Redesigning an antibody against a Variovorax glutathione peroxidase

The surface covered by this antibody is a patch of strands and neighbouring loops where leucines alternate with lysines, offering oily side chains and positive charges side by side. It belongs to a Variovorax glutathione peroxidase, possibly a single domain of it.

Target sequence: MTEETTRPPLPDHLSTDARSPHHVAAVFEFPIGIRFNGKERLDVEEYCISEGWIKVPAGKAVDRKGYPLLLKLKGTVEAYYR

Starting antibody variable domains, VH and VL: VH: EVQLVQSGAEVKKPGSSVKVSCKASGGIFSKYAISWVRQAPGQGLEWMGVIVLISGFTNYAQKFQGRVTITADESTSTAYMELSSLRSEDTAVYYCARARLDSFVIDYWGQGTLVTVSS VL: NFMLTQPHSVSESPGKTVTISCTRSSGSVRNHWVQWYQQRPGSAPTTVIYEDNKRFSGVPDRFSGSIDSSSNSASLTISGLKTEDEADYYCQSFDVSTFTYVFGGGTKLTVL

Structure prediction before any mutation:
Amino acid sequence: MTEETTRPPLPDHLSTDARSPHHVAAVFEFPIGIRFNGKERLDVEEYCISEGWIKVPAGKAVDRKGYPLLLKLKGTVEAYYR
Amino acid sequence: EVQLVQSGAEVKKPGSSVKVSCKASGGIFSKYAISWVRQAPGQGLEWMGVIVLISGFTNYAQKFQGRVTITADESTSTAYMELSSLRSEDTAVYYCARARLDSFVIDYWGQGTLVTVSS
Amino acid sequence: NFMLTQPHSVSESPGKTVTISCTRSSGSVRNHWVQWYQQRPGSAPTTVIYEDNKRFSGVPDRFSGSIDSSSNSASLTISGLKTEDEADYYCQSFDVSTFTYVFGGGTKLTVL
Repeated sequence: MTEETTRPPLPDHLSTDARSPHHVAAVFEFPIGIRFNGKERLDVEEYCISEGWIKVPAGKAVDRKGYPLLLKLKGTVEAYYR
Repeated sequence: EVQLVQSGAEVKKPGSSVKVSCKASGGIFSKYAISWVRQAPGQGLEWMGVIVLISGFTNYAQKFQGRVTITADESTSTAYMELSSLRSEDTAVYYCARARLDSFVIDYWGQGTLVTVSS
Repeated sequence: NFMLTQPHSVSESPGKTVTISCTRSSGSVRNHWVQWYQQRPGSAPTTVIYEDNKRFSGVPDRFSGSIDSSSNSASLTISGLKTEDEADYYCQSFDVSTFTYVFGGGTKLTVL
């Protein structure tokens, strides 16, 4: 008998920031893909499917410590396990 | 209650500089960005630049690059905009505006500071 | 990197409905939020609509925002017009590529 592996359903709202109320540590045990406006993105730090947005590094904008500032982009979000 | 209170009106001569202050209250200062927007008499809104308060990161509109400097002082919850090499076309009302860091949406505006440049 | 074009002026009678357009020159409104600001004569601007259609705190529900992908435009709609709605209205979007704010040229609304 093959053992089944159960992955928790990906939430509507998810953040990579462990301090966020939208952080769900269990899903990060598996590789996660994000498709935004039909195109896969590898730079997504947070998403909300129902509200239709992702947060990504804001390109050239960094703080004095070099951490990227996040920018909220509008669009269609699909989240999936790879 | 969120408030952005700006310094008073100024009259300047061409070739001089002006520094406008914007004191923020009603929130944690460093959680926001401050944009500066000006409006010449009878004209529309013109964005000048932004400072991200946690870091001091700034970005300026190309038109003002080299003439504008935006700074902030967290200890006084005050942002500053300095415009140098003033000309008569710099006569305008200068507004500060607070923006959320997650979306950069402006939520609150200062009352405006009239700067008049005349010979 | 893009422009937002608004009509120079619009007018309408009290109690009627007006729509102010904001056309984006490049990139789709489906992928870029639009904000709306009201500026009454002699006053600072105030935020009325953010993220296309969300009303800012204290804004009456007769103000609404929408987008139209086919015309690549956003619209501010004010129903039940009141004389106090007479103001200049500006749309705005953020230019992600340059990290800048872009304002429309503004629309003067005259109520009667």

All structures and binding effects here were predicted by computation, and none was measured. Numbering runs sequentially along each chain, and residues without a VH or VL label belong to the target.

At the start, VH covered the region around Ala61, Asp63 and Leu69, while VL lay along Leu71 to Lys74. Each mutant was built from, and compared with, the reference, meaning the best design so far.

1. VH L101V was paired with VL E51G. VH Leu101 had only grazed Leu70, whereas VL Glu51 formed a salt bridge with Lys72. The mutant was predicted to bind more weakly. It could not be placed reliably on the target, so the loss of the charge pair was only a plausible cause.

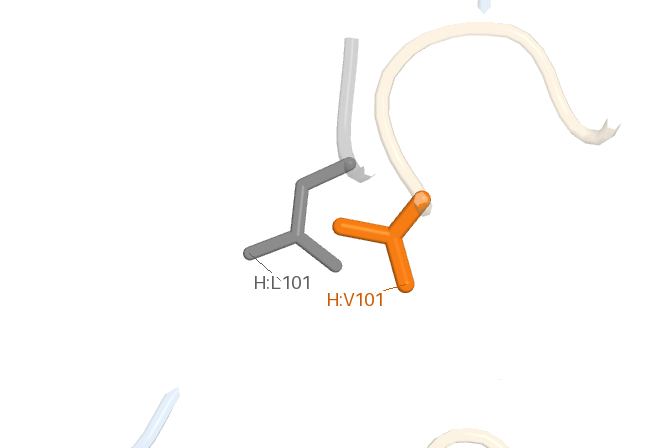
VH L101V, with no target residue near enough to draw; close-ups show old side chains in gray, new ones in orange and any target residues in blue. Dashes in these pictures mark polar contacts in a single prediction; the text follows the consensus of the predictions, so the two can differ.

2. VL D52Q replaced an aspartate that paired with Lys74. Predicted affinity was lower. The binding geometry was uncertain, but a longer, uncharged side chain may have suited this spot less well.

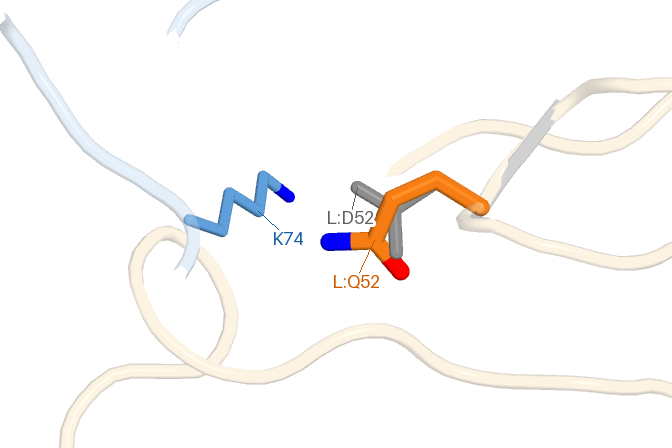
VL D52Q beside Lys74, with the mutant laid onto the earlier pose.

3. VH L101V returned alongside VL N31S, altering the light touch on Leu70 and a hydrogen bond to Asn37, respectively. Weaker binding was predicted, with no dependable structure. Serine may have been too short to reach Asn37, though the valine shared with mutant 1 could also have been responsible.

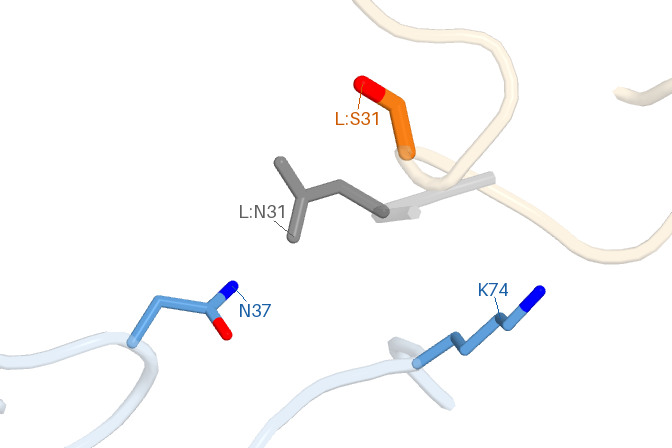
VL N31S with Asn37 and Lys74, overlaid on the earlier pose.

4. VL D52N and VL F94M changed the salt bridge partner of Lys74 and a ring resting on Leu71. Predicted affinity was about the same, and the starting design remained the reference. The asparagine found no steady partner, the methionine only brushed Leu71, and the antibody shifted. VL Val29 lost its backbone hydrogen bond to Lys74, and VL Glu51 its bridge to Lys72. In possible compensation, VH Phe104 reached Ala58 and Leu69, and VL Arg30 gained a backbone hydrogen bond to Asn37.

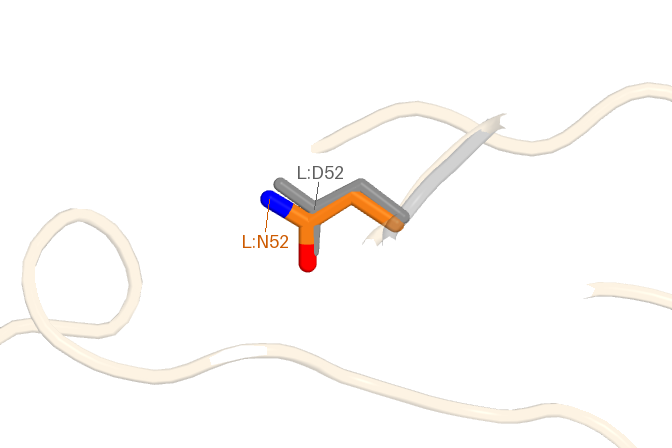
VL D52N, with the old binder laid onto the new pose and no target residue in drawing range.

5. VL N31Y put an aromatic ring in place of the asparagine hydrogen-bonded to Asn37. This mutant was predicted to bind more tightly and became the reference. The tyrosine lay against Asn37, and VL Lys54 gained a salt bridge with the target's Glu51. A broad ring may have offered more than a small polar contact that competed with water.

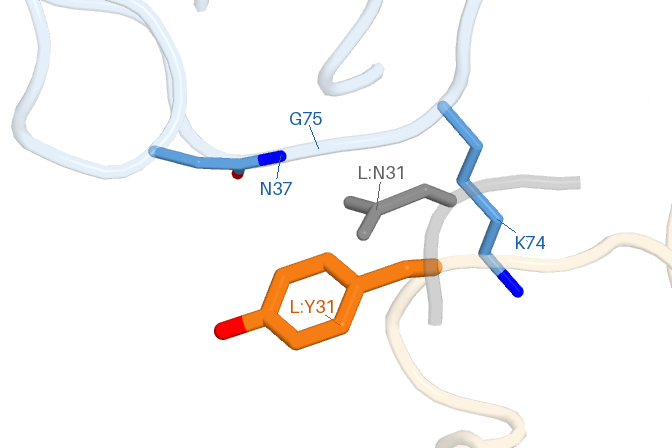
VL N31Y with Asn37, Lys74 and Gly75.

6. VH D102K came with VH F104M. The aspartate had a salt bridge to Lys55 and a backbone-to-backbone hydrogen bond with Lys72, while the phenylalanine leaned on Leu71. Predicted affinity was far lower, and no trustworthy pose emerged. Placing a positive charge near Lys55 probably hurt, although losing the ring may also have mattered.

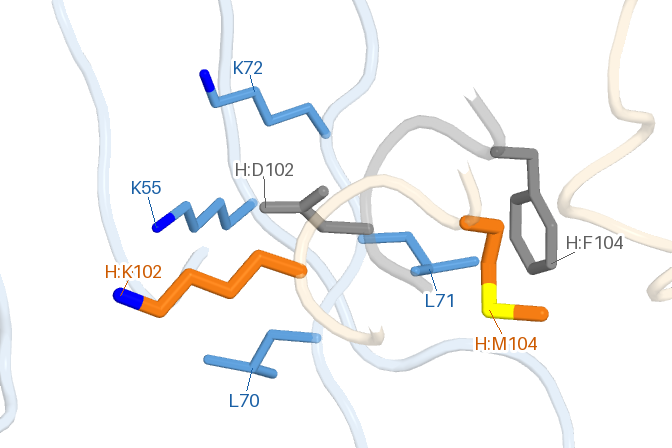
VH D102K and F104M with Lys55, Leu70, Leu71 and Lys72.

7. VH L101G and VH D102S removed the leucine skimming Leu70 and the charge facing Lys55. Predicted binding was essentially unchanged, so neither was kept. Glycine made no consistent contact, while serine touched Leu70 and preserved the backbone bond with Lys72. The Lys55 salt bridge therefore seemed dispensable, at least in this pairing.

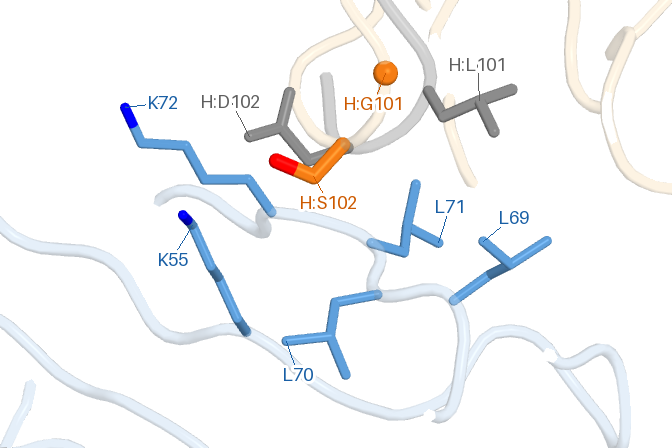
VH D102S and L101G with Lys55 and Leu69 through Lys72.

8. VH D102Y and VL V29Y placed tyrosines at the position contacting Lys55 and Lys72 and at one making a backbone hydrogen bond to Lys74. Predicted affinity was higher, and both replacements entered the reference. VH Tyr102 spread across Lys55, Leu69, Leu70 and Leu71, and both backbone bonds survived. Covering those leucines was an appealing explanation, but the two tyrosines' contributions could not be separated.

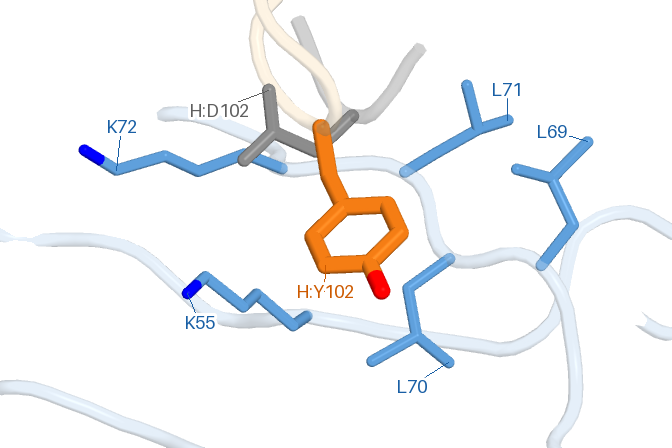
VH D102Y with Lys55 and Leu69 through Lys72.

9. VH S55F and VH S103Q enlarged two serines, the first without a stable contact in this reference and the second against Lys72. The mutant was predicted to bind about as tightly and was set aside. Phenylalanine reached Ala61, Val62, Asp63, Pro68 and Leu69, and glutamine stayed on Lys72. However, VH Tyr102 lost Leu69, so the new packing may partly have displaced the old.

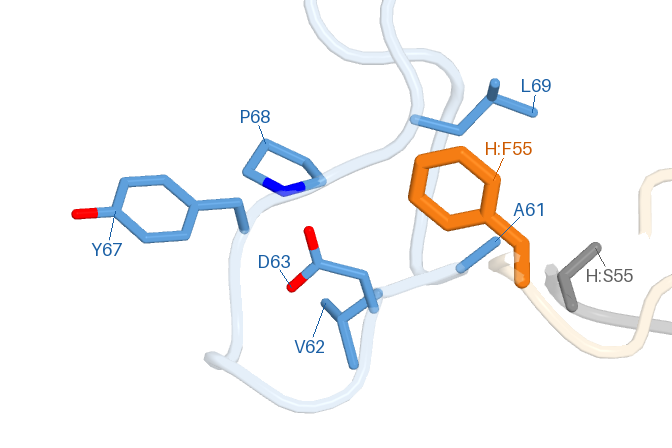
VH S55F with Ala61 through Asp63 and Tyr67 through Leu69.

10. VL W33D replaced a framework tryptophan that lay against Trp53, Lys72, Leu73 and Lys74. Binding was predicted to be far weaker, and the complex could not be modelled with confidence. Although an acid might seem to suit nearby lysines, their long hydrocarbon stems and their hydrophobic neighbours probably favored the large ring.

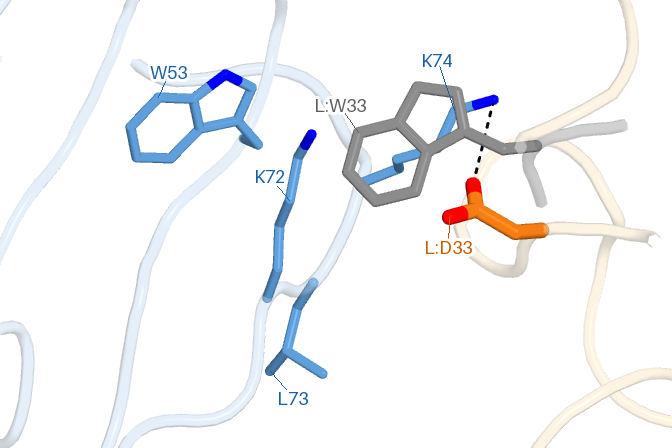
VL W33D with Trp53, Lys72, Leu73 and Lys74.

11. VL Y29E joined VL W33D, putting acids at the position backbone-bonded to Lys74 and at the tryptophan beside Trp53. Predicted affinity fell steeply. No reliable structure was available, but the extra negative charge evidently failed to make up for the missing tryptophan.

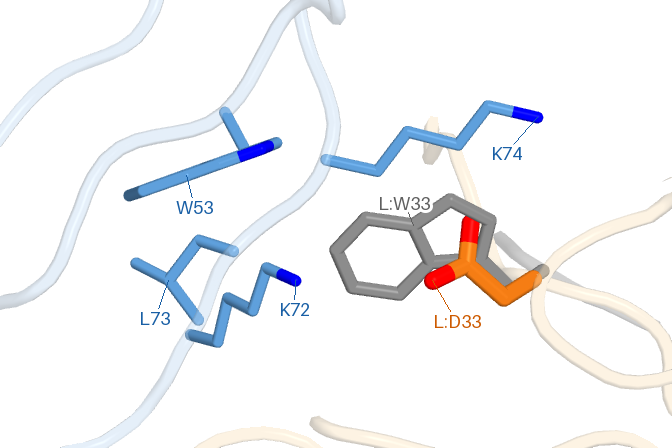
VL W33D overlaid on the earlier pose, with Trp53 and Lys72 through Lys74.

12. VH S103W exchanged the small serine against Lys72 for tryptophan. The mutant was predicted to bind much more weakly. Tryptophan still touched Lys72, but VH Tyr102 lost Leu69 and Leu71, and VL Trp33 lost Leu73. Since glutamine had been tolerated in mutant 9, the rigid bulk of the ring probably disturbed the surrounding packing.

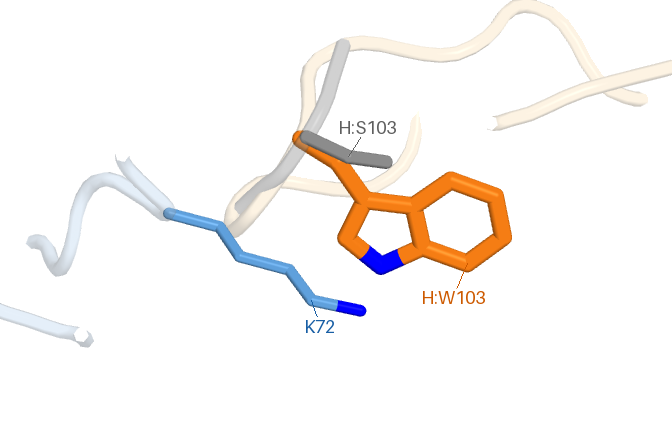
VH S103W beside Lys72.

13. VH I54S and VL H32F changed an isoleucine resting on Asp63 and Arg64 and a histidine just within reach of Lys74. Predicted affinity hardly moved, and the reference stood. Both new residues only brushed those same partners, while VH Phe104 and VL Phe99 gained contact with Leu69. Gains and losses may have cancelled.

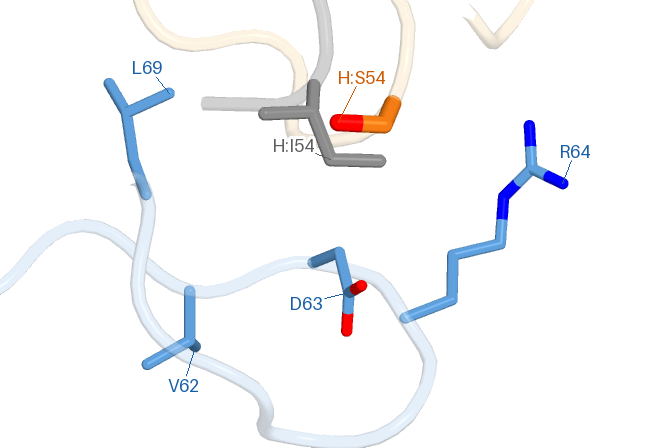
VH I54S with Val62, Asp63, Arg64 and Leu69.

14. VL R30K and VL V96I altered an arginine grazing Lys74 and Gly75 and a valine that by now sat against Leu73. No real change in binding was predicted, and neither was carried forward. The contacts stayed the same, consistent with the similar chemistry of the old and new side chains.

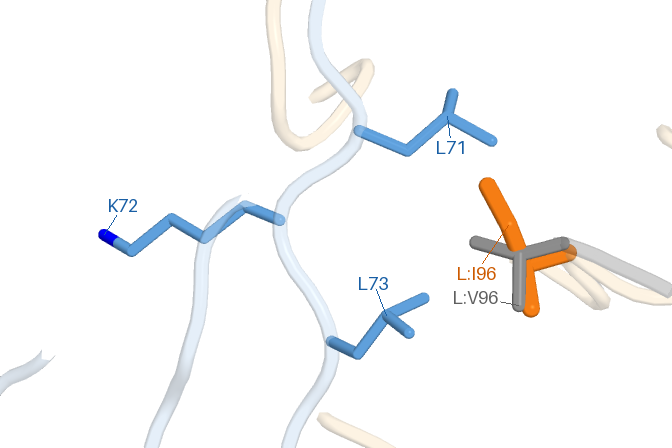
VL V96I with Leu71, Lys72 and Leu73.

15. VL Y29H replaced the tyrosine that made a backbone hydrogen bond to Lys74. Predicted affinity was lower. Histidine kept that bond, so the contacts did not explain the drop. The result did suggest that this side chain mattered, a reason not to credit mutant 8 to VH Tyr102 alone.

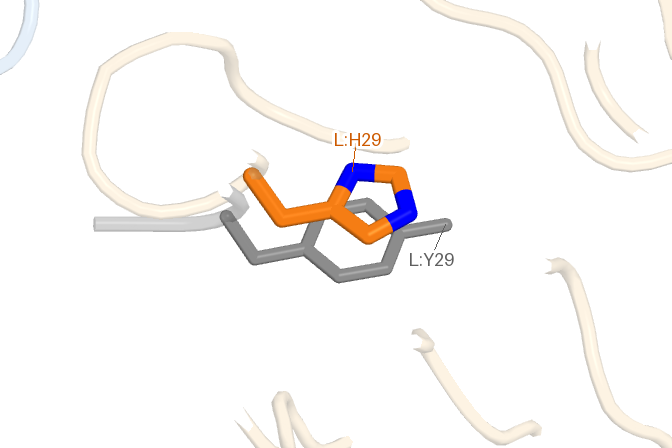
VL Y29H, with no target residue close enough to show.

16. VH Y102L and VL W33F shrank two aromatic residues, one covering Lys55 and Leu69 through Leu71, the other Trp53 and Lys72 through Lys74. The mutant was predicted to bind far more weakly. Its placement was uncertain and the blame could not be divided, but hydrophobic character alone was apparently insufficient at one or both sites.

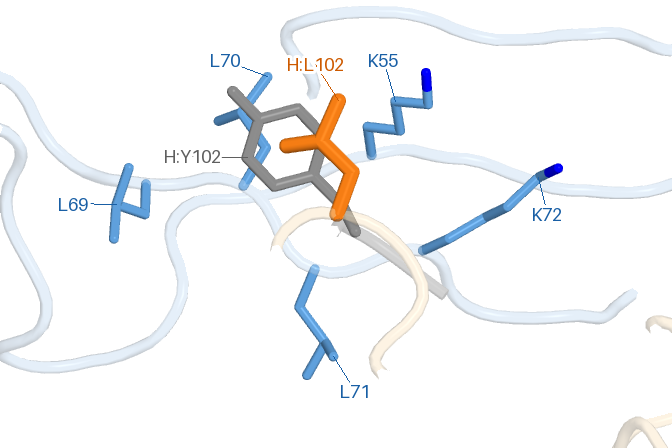
VH Y102L with Lys55 and Leu69 through Lys72.

17. VL W33Q and VL V96G changed the tryptophan beside Trp53 and the valine that shared its contact with Leu73. Predicted affinity was much lower, without a credible pose. Losing the tryptophan was the likeliest cause, given the other mutants at that position, though glycine may have added to the cost.

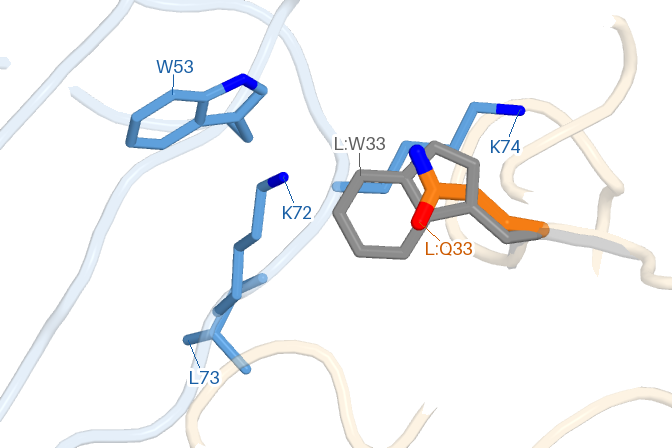
VL W33Q laid onto the earlier pose, with Trp53 and Lys72 through Lys74.

18. VH I54A and VL V96T replaced the isoleucine on Asp63 and Arg64 and the valine on Leu73. The mutant was predicted to bind more tightly and became the reference. Alanine just reached Lys65, threonine held on to Leu73, and VH Phe104 and VL Phe99 settled against Leu69. A smaller residue beside the charged loop may have eased the fit. Yet mutant 13 had also shrunk that residue and gained the same Leu69 contacts without benefit, so neither was a full explanation.

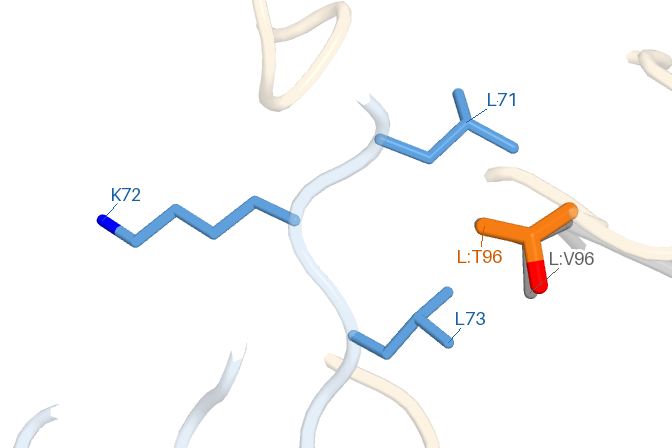
VL V96T with Leu71, Lys72 and Leu73.

The best design overall was mutant 18, carrying VH I54A and D102Y with VL V29Y, N31Y and V96T. It was predicted to bind far more tightly than the starting antibody, and its interface was modelled with moderate confidence.

Final sequence: VH: EVQLVQSGAEVKKPGSSVKVSCKASGGIFSKYAISWVRQAPGQGLEWMGVIVLASGFTNYAQKFQGRVTITADESTSTAYMELSSLRSEDTAVYYCARARLYSFVIDYWGQGTLVTVSS VL: NFMLTQPHSVSESPGKTVTISCTRSSGSYRYHWVQWYQQRPGSAPTTVIYEDNKRFSGVPDRFSGSIDSSSNSASLTISGLKTEDEADYYCQSFDTSTFTYVFGGGTKLTVL

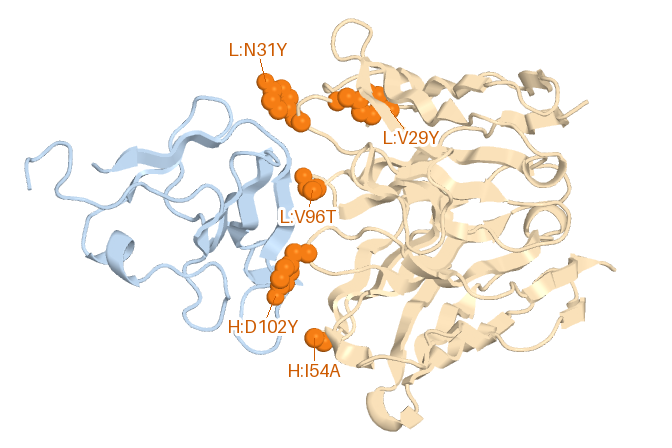
The final complex, with the target in pale blue, the antibody in pale orange and side chains that differ from the start as orange spheres.

For this target, the predictions favored large aromatic side chains along Leu69 to Lys74. Tryptophan at VL 33 appeared central, since every mutant lacking it had much lower predicted affinity. VH Tyr102 covered the leucines while its backbone bonded to Lys72, with VH Phe104 and VL Phe99 also against Leu69 and Leu71. Tyrosine was favored at VL 31 beside Asn37 and, for unclear reasons, over histidine at VL 29. Acids at VL 51 and 52 complemented Lys72 and Lys74, although one shifted pose managed without those bridges. Alanine at VH 54 and threonine at VL 96 were favored as a pair.

The predictions argued against a bulky ring at VH 103, against giving up VL Trp33 for a charge and, less certainly, against a positive residue at VH 102. Overall, they favored a binder that laid rings across the leucines and lysine stems, kept its backbone hydrogen bonds to the strand, and left those rings room to pack.